# Fitting a nanobody to a Clostridium nuclease domain

The target is a Clostridium protein annotated as containing a Phage-Barnase-EndoU-ColicinE5/D-RelE like nuclease 3 domain, and the sequence used here may be just one domain of it. The site brings together helix, strand and loop residues from the beginning, middle and end of the chain.

The binder is a 117-residue nanobody (VHH). All structures and outcomes below are computed predictions, and none comes from an assay.

Target sequence: MVDLKRYHRIGRIPKGVSAIVGFTYSGNVYASPGVLKHIRKRHSKQLSKKILCNLESTIKDIIQSPHFVGVNVSSKGVSLELIKKIDLPILLALDIDKKQNYIYVASMYPISSSKVENRIHNGKLMKIKF

Starting nanobody: DVQLVESGGGVVQPGGSLRLSCVASGYTSSIYWVGWYRQAPGKEREKVAHIWAGGYTDYADSAKGRFTISRDESKNTVYLQMNSLRPEDTAAYYCRAYVLYADRSYWGQGTLVTVSS

Structure prediction before any mutation:
């Protein structure tokens, strides 16, 4: 359950993304107070210094204009995956709260080009044309 | 589980049109995308078009400008409108649906399209 008083809105899902995944009623994406610290703790060795120094703006940029869109389904639920090729392909994972129709930043990390190609081939990622 | 039944194939002259239908039944609320694929004799099965859960469409280069994928959700039906048909469009056409929560796709049995002068 997201407490919106403690979370801030970090972006909005574009219509092009919603057209692929078919859910996101408000389109707003929220960030918990600690999510940037969590990303640094988990992925600082994998992310470039430019990205690490600009985490929030990088997250906003990926939300606004991703290059690839997909979803991941696990025992915890559904996450939206937005990928943008910056210095490497960077994956922004967004958790979806279906009960409250909200989207939250979960993590951000690099993904190999071969994994992107495999996921496109398997129909799990869609390249966005704007 | 999802069942897919294609219809609308047939024989048509070059330059003609056909509309294929794919009726889905079963657990259809979890469909992430529906696509049309085709297989000509002696060739591998290839993507023609997809329509995604939110309505986004994408096409193979060979289909762009000539084919249109669309959906009528009230009938659980996806259409492929094929215009300006060419002999190289001759193939068996298959409907494919990817079901997100099952993490798998389902295929129809196919419908034959023959474009001959």
């Amino acid at each position: 359950m997201v407490d919106l008083k403690r979370y801030h809105r970090i972006g909005r899902i574009p219509k092009g993304v919603s057209a692929i995944v078919g859910f996101t009623y408000s389109g707003n994406v929220y960030a918990s107070p600690g999510v940037l610290k969590h990303i640094r703790k988990r992925h600082s060795k994998q992310l470039s210094k430019k990205i690490l120094c600009n985490l929030e703006s990088t997250i906003k940029d990926i939300i606004q204009s991703p290059h690839f869109v997909g979803v991941n389904v696990s025992s915890k639920g559904v996450s939206l995956e937005l990928i943008k090729k910056i210095d490497l392909p960077i994956l922004l994972a967004l958790d979806i709260d279906k009960k409250q129709n909200y989207i939250y930043v979960a993590s951000m990390y690099p993904i190999s080009s071969s994994k992107v190609e495999n996921r496109i081939h398997n129909g799990k990622l869609m390249k966005i044309k704007f | 589980d999802v069942q897919l039944v294609e219809s609308g194939g047939g024989v048509v002259q070059p330059g003609g049109s056909l509309r294929l239908s794919c009726v889905a039944s079963g657990y259809t609320s979890s469909i992430y995308w529906v696509g049309w694929y085709r297989q000509a004799p002696g060739k591998e099965r290839e993507k023609v078009a997809h329509i995604w859960a939110g309505g986004y469409t994408d096409y193979a280069d060979s289909a762009k400008g000539r084919f249109t994928i669309s959906r009528d959700e009230s009938k659980n039906t996806v259409y492929l409108q094929m215009n300006s048909l060419r002999p190289e469009d001759t193939a068996a056409y298959y409907c494919r649906a990817y079901v997100l929560y099952a993490d798998r796709s389902y295929w129809g049995q196919g419908t034959l399209v023959t474009v001959s002068s």

On the target, the site comprises helical residues S18 to V21 and N122, strand residues V69 to V71 and V73, and loop residues G22, G123, K124, M126 and K129. Numbering runs sequentially along each chain and follows no antibody scheme.

A script chooses the changes, all of them in the nanobody's binding loops, CDR1 to CDR3. Each mutant is built on the best design so far, the incumbent, and compared with it. The first incumbent is the starting nanobody, which cannot be placed on the target with confidence.

## 1. What does A53L do?

With A53L, predicted binding is essentially unchanged. Leucine gives this CDR2 position a larger hydrophobic side chain, but neither version settles into a reliable position on the target, so there are no contacts to compare. The starting design remains the incumbent.

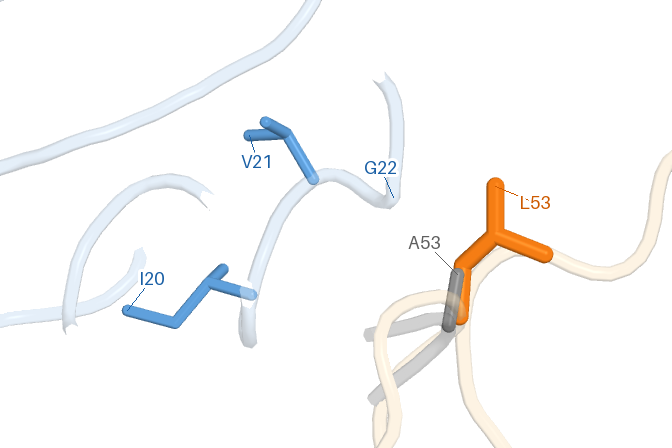
A53L is shown near target I20, V21 and G22, with the old side chain gray, the new one orange and target residues blue, as in all the close-ups. In every panel, a dashed line is a polar contact in that particular model; some don't hold up in repeat predictions, and the text doesn't count them.

## 2. How does D58Q+L100I+D103A fare?

This mutant is computed to be unfavorable. It removes negative charges from CDR2 and CDR3 and swaps a CDR3 leucine for its beta-branched isomer. Its placement is as uncertain as the incumbent's, so contacts cannot explain the decline, and all three changes are dropped.

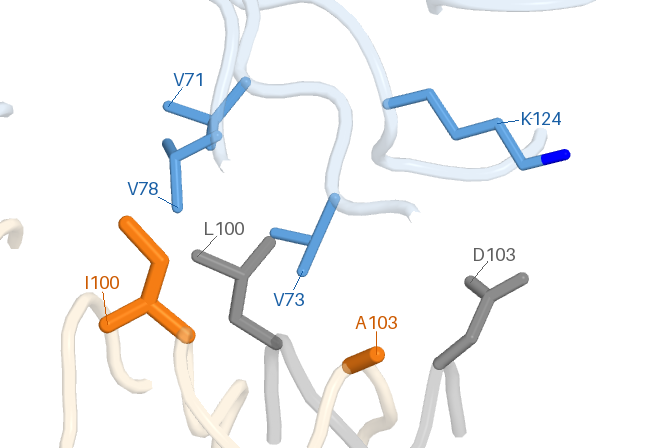
L100I and D103A are shown with target V71, V73, V78 and K124.

## 3. What comes of Y32F+A53L?

Predicted binding is improved by Y32F+A53L, and the mutant becomes the incumbent. A credible complex appears for the first time. In CDR1, F32 rests against target I20, V21 and V71, while L53 in CDR2 leans on target V21.

This mutant differs from the first only at position 32, so Y32F makes the difference when L53 is present. Phenylalanine is tyrosine without the hydroxyl, and a plausible reading is that this hydrophobic patch prefers a ring with no polar group to bury. Whether F32 also needs L53 is untested.

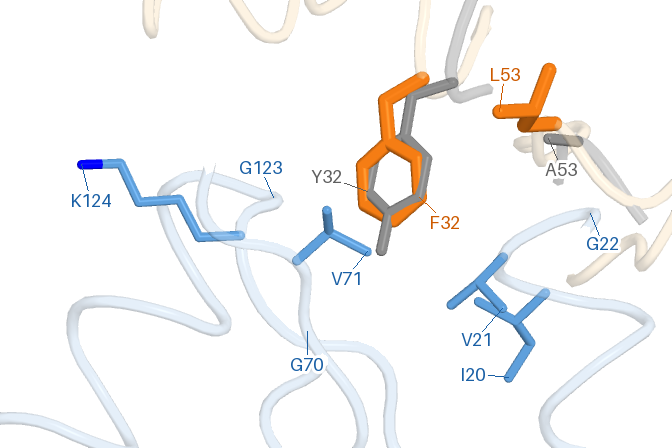
Y32F and A53L are shown with target I20, V21, G22, G70, V71, G123 and K124.

## 4. Where does Y56F+D58N lead?

The pair is predicted to be very harmful. In the incumbent's CDR2, Y56 makes a main-chain hydrogen bond with target A19 and lies against target A19, I20 and M126, while D58 only grazes M126. The mutant has no dependable docking position.

Phenylalanine could in principle keep both the backbone bond and the ring packing, so these contacts do not explain the loss. The missing hydroxyl, the missing charge or both may matter. Neither change is kept.

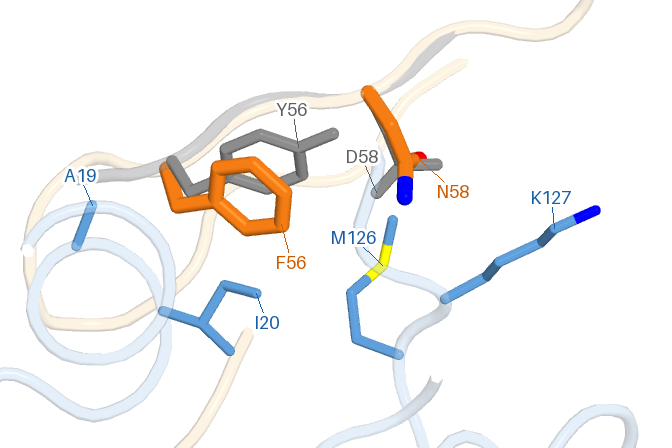
Y56F and D58N are shown with target A19, I20, M126 and K127, the mutant laid onto the earlier design's pose.

## 5. What happens with Y56I+Y98Q?

Predicted binding is sharply reduced by Y56I+Y98Q, so the incumbent stays. Both changes remove an aromatic ring from the interface: Y56 covers target A19, I20 and M126, and Y98 in CDR3 sits against target K124. Without them, the complex can no longer be modelled with confidence. Branched isoleucine and polar glutamine may be poor substitutes for broad, flat rings, though their effects cannot be separated.

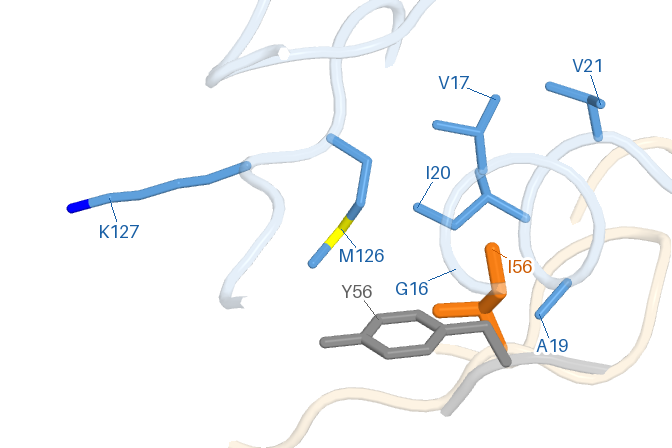
Y56I is shown with target A19, I20, V21 and M126, the mutant laid onto the earlier design's pose.

## 6. How does F32Y+G54D+D103A compare?

This combination is computed to be strongly unfavorable and is set aside. In the incumbent, F32 occupies the hydrophobic patch, G54 forms backbone hydrogen bonds with target A19 and I20, and D103 makes a salt bridge with target K124. The mutant loses its well-defined placement.

Each change is a suspect. F32Y restores the hydroxyl, G54D puts a charged side chain where the backbones approach closely, and D103A removes the lysine's charge partner.

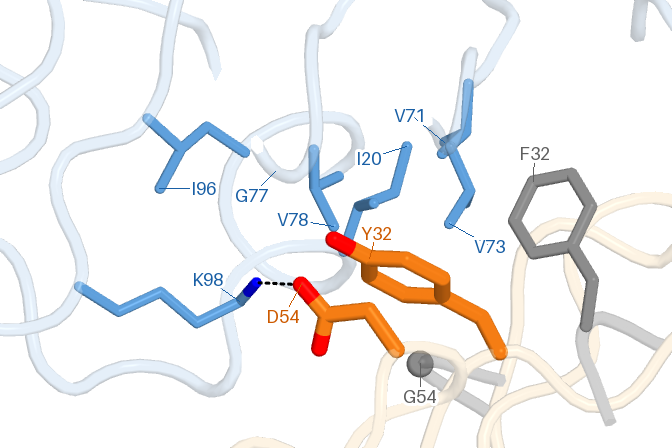
F32Y and G54D are shown with target I20, V71, V73, G77, V78, I96 and K98.

## 7. What is the effect of I31F+W52Y+Y98W?

The trio is predicted to be very helpful, and all three changes pass into the new incumbent. Where Y98 touched only target K124, W98 spreads across N122, G123 and K124. The nanobody's R96, itself unaltered, gains a hydrogen bond to the backbone of target N122.

In CDR2, Y52 meets target I20 and M126 just as W52 did, and CDR1 position 31 has no consistent contact before or after. Tryptophan's larger face seems well suited to a loop where glycine leaves the backbone exposed. That makes Y98W an appealing explanation, but no mutant tests it alone.

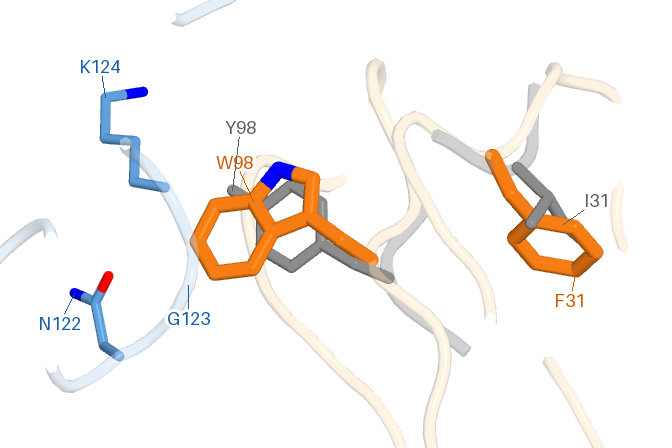
Y98W and I31F are shown with target N122, G123 and K124.

## 8. What does L53W+L100Y do?

Predicted binding is greatly reduced with L53W+L100Y, and neither change is kept. The incumbent's L53 bonds to target I20 through the backbone and presses its side chain against V21, while L100 in CDR3 nestles against target V71 and V73. With aromatics at both positions, no convincing complex emerges. These valine surfaces may suit a compact leucine better than a bulky ring, although either change could be responsible.

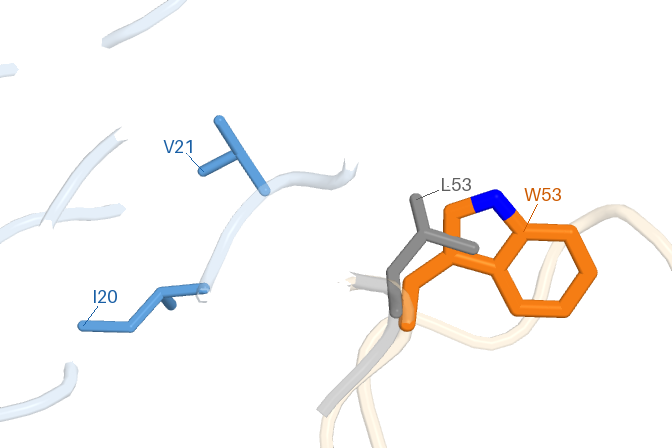
L53W is shown with target I20 and V21.

## 9. How does Y52L+Y56F turn out?

This mutant is computed to be highly unfavorable, leaving the incumbent in place. Both CDR2 tyrosines lie against target I20 and M126, and Y56 also engages A19. Once they are replaced, the nanobody's position becomes uncertain.

The new residues are hydrophobic, so hydrophobicity alone appears insufficient here. Y56F has now appeared in two poorly rated mutants, which hints at a role for the hydroxyl, but another change accompanies it each time.

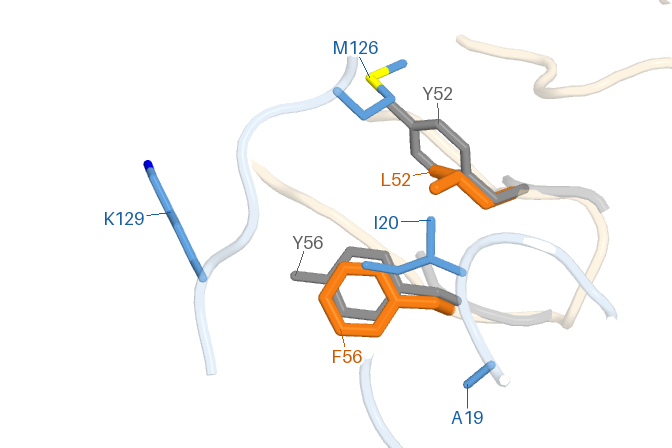
Y56F and Y52L are shown with target A19, I20, M126 and K129.

## 10. What comes of G55A+Y101N+S105K?

These changes are predicted to be severely harmful and are discarded. In the incumbent's CDR2, G55 makes a backbone hydrogen bond with target A19. In CDR3, Y101 only brushes target V73, and S105 only brushes target N122. The mutant cannot be docked reliably.

Glycine allows backbone angles that alanine disfavors, so G55A may distort the turn that meets A19. The new lysine might also be unwelcome near target K124. Both ideas are inferences.

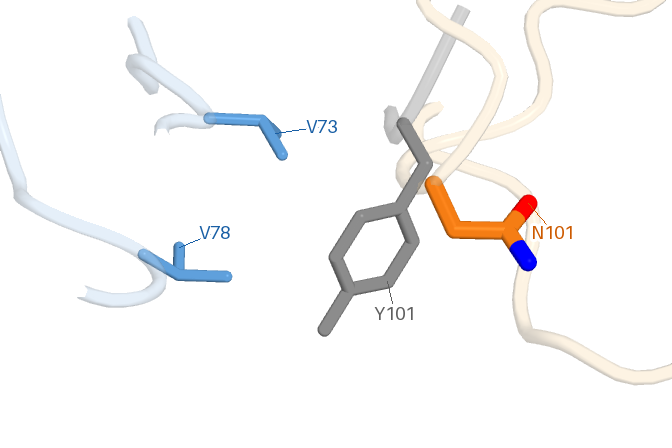
Y101N is shown with target V73 and V78.

## 11. Where does F32R+L53F+G54K lead?

Predicted binding is much reduced by F32R+L53F+G54K, and the incumbent holds. Its F32 now lies against target I20, G70 and V71, its L53 touches V21, and both L53 and G54 bond to the backbone of target I20. The mutant has no trustworthy placement. It brings positive charges to a largely nonpolar surface and adds bulk to the CDR2 turn, and either could be costly.

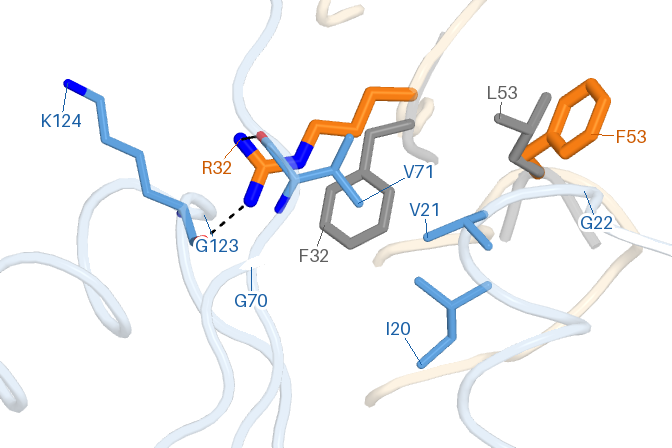
F32R and L53F are shown with target I20, V21, G22, G70, V71, G123 and K124.

## 12. What happens with F32Y+S105D?

F32Y+S105D is computed to be markedly unfavorable and is not carried forward. A complex is still modelled, with altered contacts. Y32 keeps target I20 and V71 but trades G70 for K124, and D105 loses the serine's faint touch on target N122.

Elsewhere, W98 lets go of target N122 and G123, L100 leaves target V71, and both L100 and Y101 pick up target V78. The hydroxyl may shift the ring and disturb CDR3, which would fit the earlier preference for F32, but the new aspartate could also contribute.

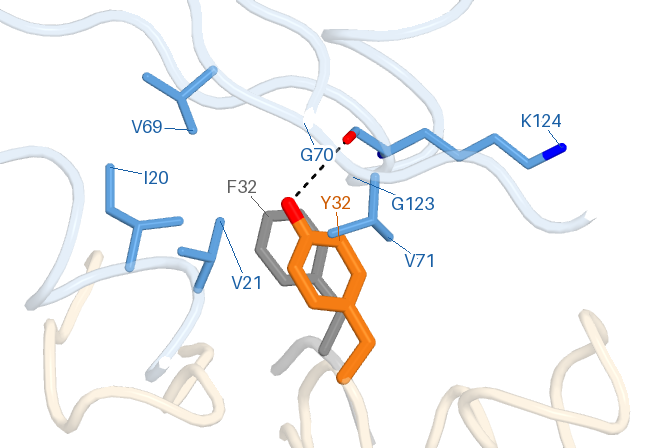
F32Y is shown with target I20, V21, V69, G70, V71, G123 and K124.

## 13. How does L53R+G55N+Y56K fare?

The mutant is predicted to be very harmful, so the incumbent is retained. The three original CDR2 residues bond to the backbone of target A19 or I20, and L53 and Y56 between them cover A19, I20, V21 and M126. No clear binding arrangement survives their replacement. Long, charged side chains are probably a poor match for this nonpolar surface, and losing the glycine may also reshape the turn.

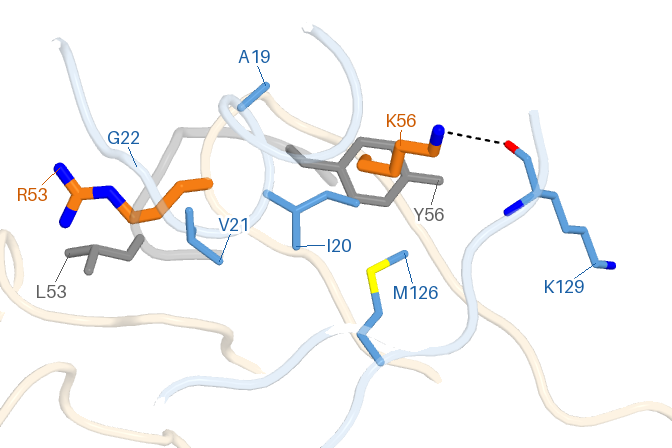
Y56K and L53R are shown with target A19, I20, V21, G22, M126 and K129.

## 14. What is the effect of Y101T?

Predicted binding is improved with Y101T, which joins the incumbent. Tyrosine and threonine alike make only glancing contact with target V73, so the contacts do not explain the gain. A smaller, beta-branched residue may suit the shape of CDR3. The earlier Y101N says little about this idea, since it came with two other changes.

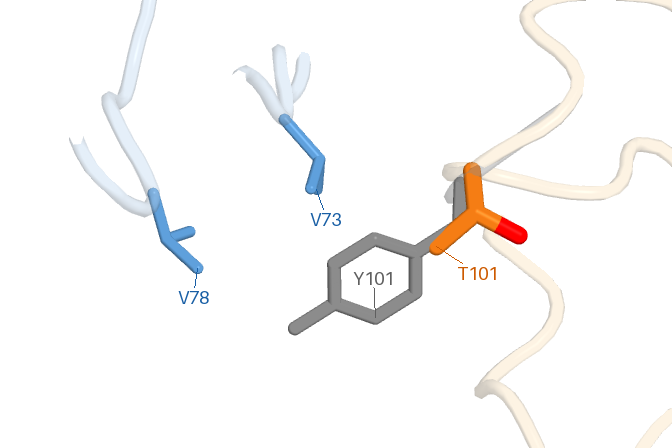
Y101T is shown with target V73 and V78.

## 15. What does F32Y+W33A+L53K do?

This set is computed to be strongly unfavorable and is not kept. The nanobody docks in a different orientation. Y32 retains target V71 but loses I20 and G70. In the incumbent, CDR1 residue W33 rests on target G123 and hydrogen-bonds to its backbone, whereas A33 touches target V73 instead. K53 still has a hydrogen bond to the backbone of target I20 but gives up the leucine's packing on V21.

Weakening the hold on both the hydrophobic patch and the G123 loop probably lets the nanobody shift, though no single change can be blamed.

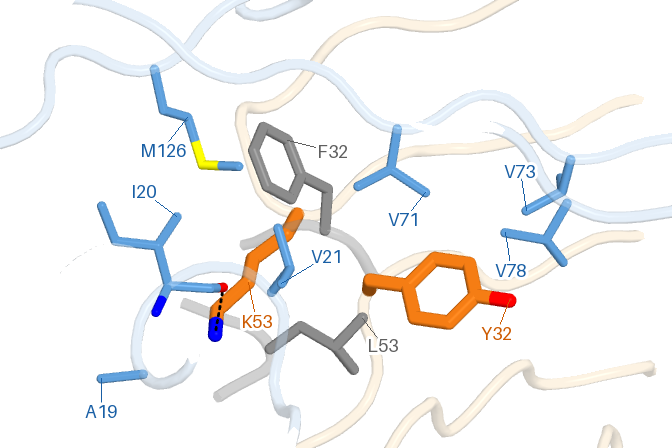
F32Y and L53K are shown with target A19, I20, V21, V71, V73, V78 and M126.

## What does this target want from a binder?

The best design overall is mutant 14, which carries I31F+Y32F+W52Y+A53L+Y98W+Y101T. Its predicted binding is greatly improved over the start, and its interface is modelled with confidence.

Final nanobody: DVQLVESGGGVVQPGGSLRLSCVASGYTSSFFWVGWYRQAPGKEREKVAHIYLGGYTDYADSAKGRFTISRDESKNTVYLQMNSLRPEDTAAYYCRAWVLTADRSYWGQGTLVTVSS

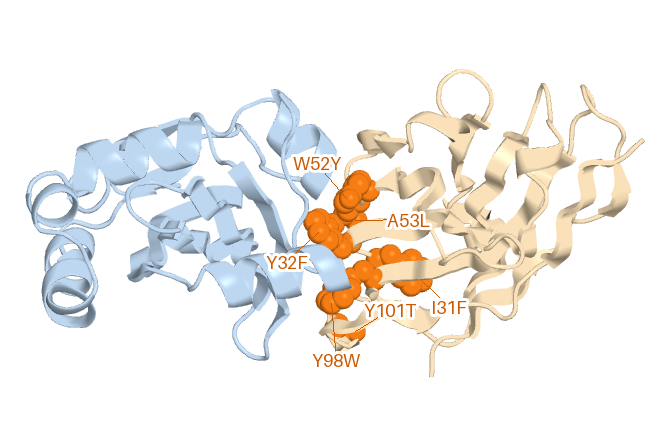
The whole final complex is shown with the target pale blue, the binder pale orange and the side chains that differ from the start as orange spheres.

The predictions favor nonpolar side chains on the target's hydrophobic patch: F32 against I20, G70 and V71, L53 against V21, and L100 against V71 and V73. In CDR2, they favor a backbone that hydrogen-bonds to target A19 and I20 through positions 53 to 56, with glycines at 54 and 55 and the rings of Y52 and Y56 over target I20 and M126.

The target's N122 to K124 stretch is met by the broad rings of W33 and W98, with W33 and R96 bonding to its backbone. Acidic residues complete the modelled interface, D103 pairing with target K124 and D58 with target K129. At position 101, threonine is preferred to tyrosine.

The predictions disfavor a hydroxyl or charge at 32, aromatic or charged residues at 53, an aromatic at 100, side chains at 54 and 55, removal of the interface rings, and loss of the aspartates. Most of these warnings come from mutants with several changes, so they are less certain than the two preferences that are isolated: phenylalanine over tyrosine at 32 alongside L53, and threonine over tyrosine at 101.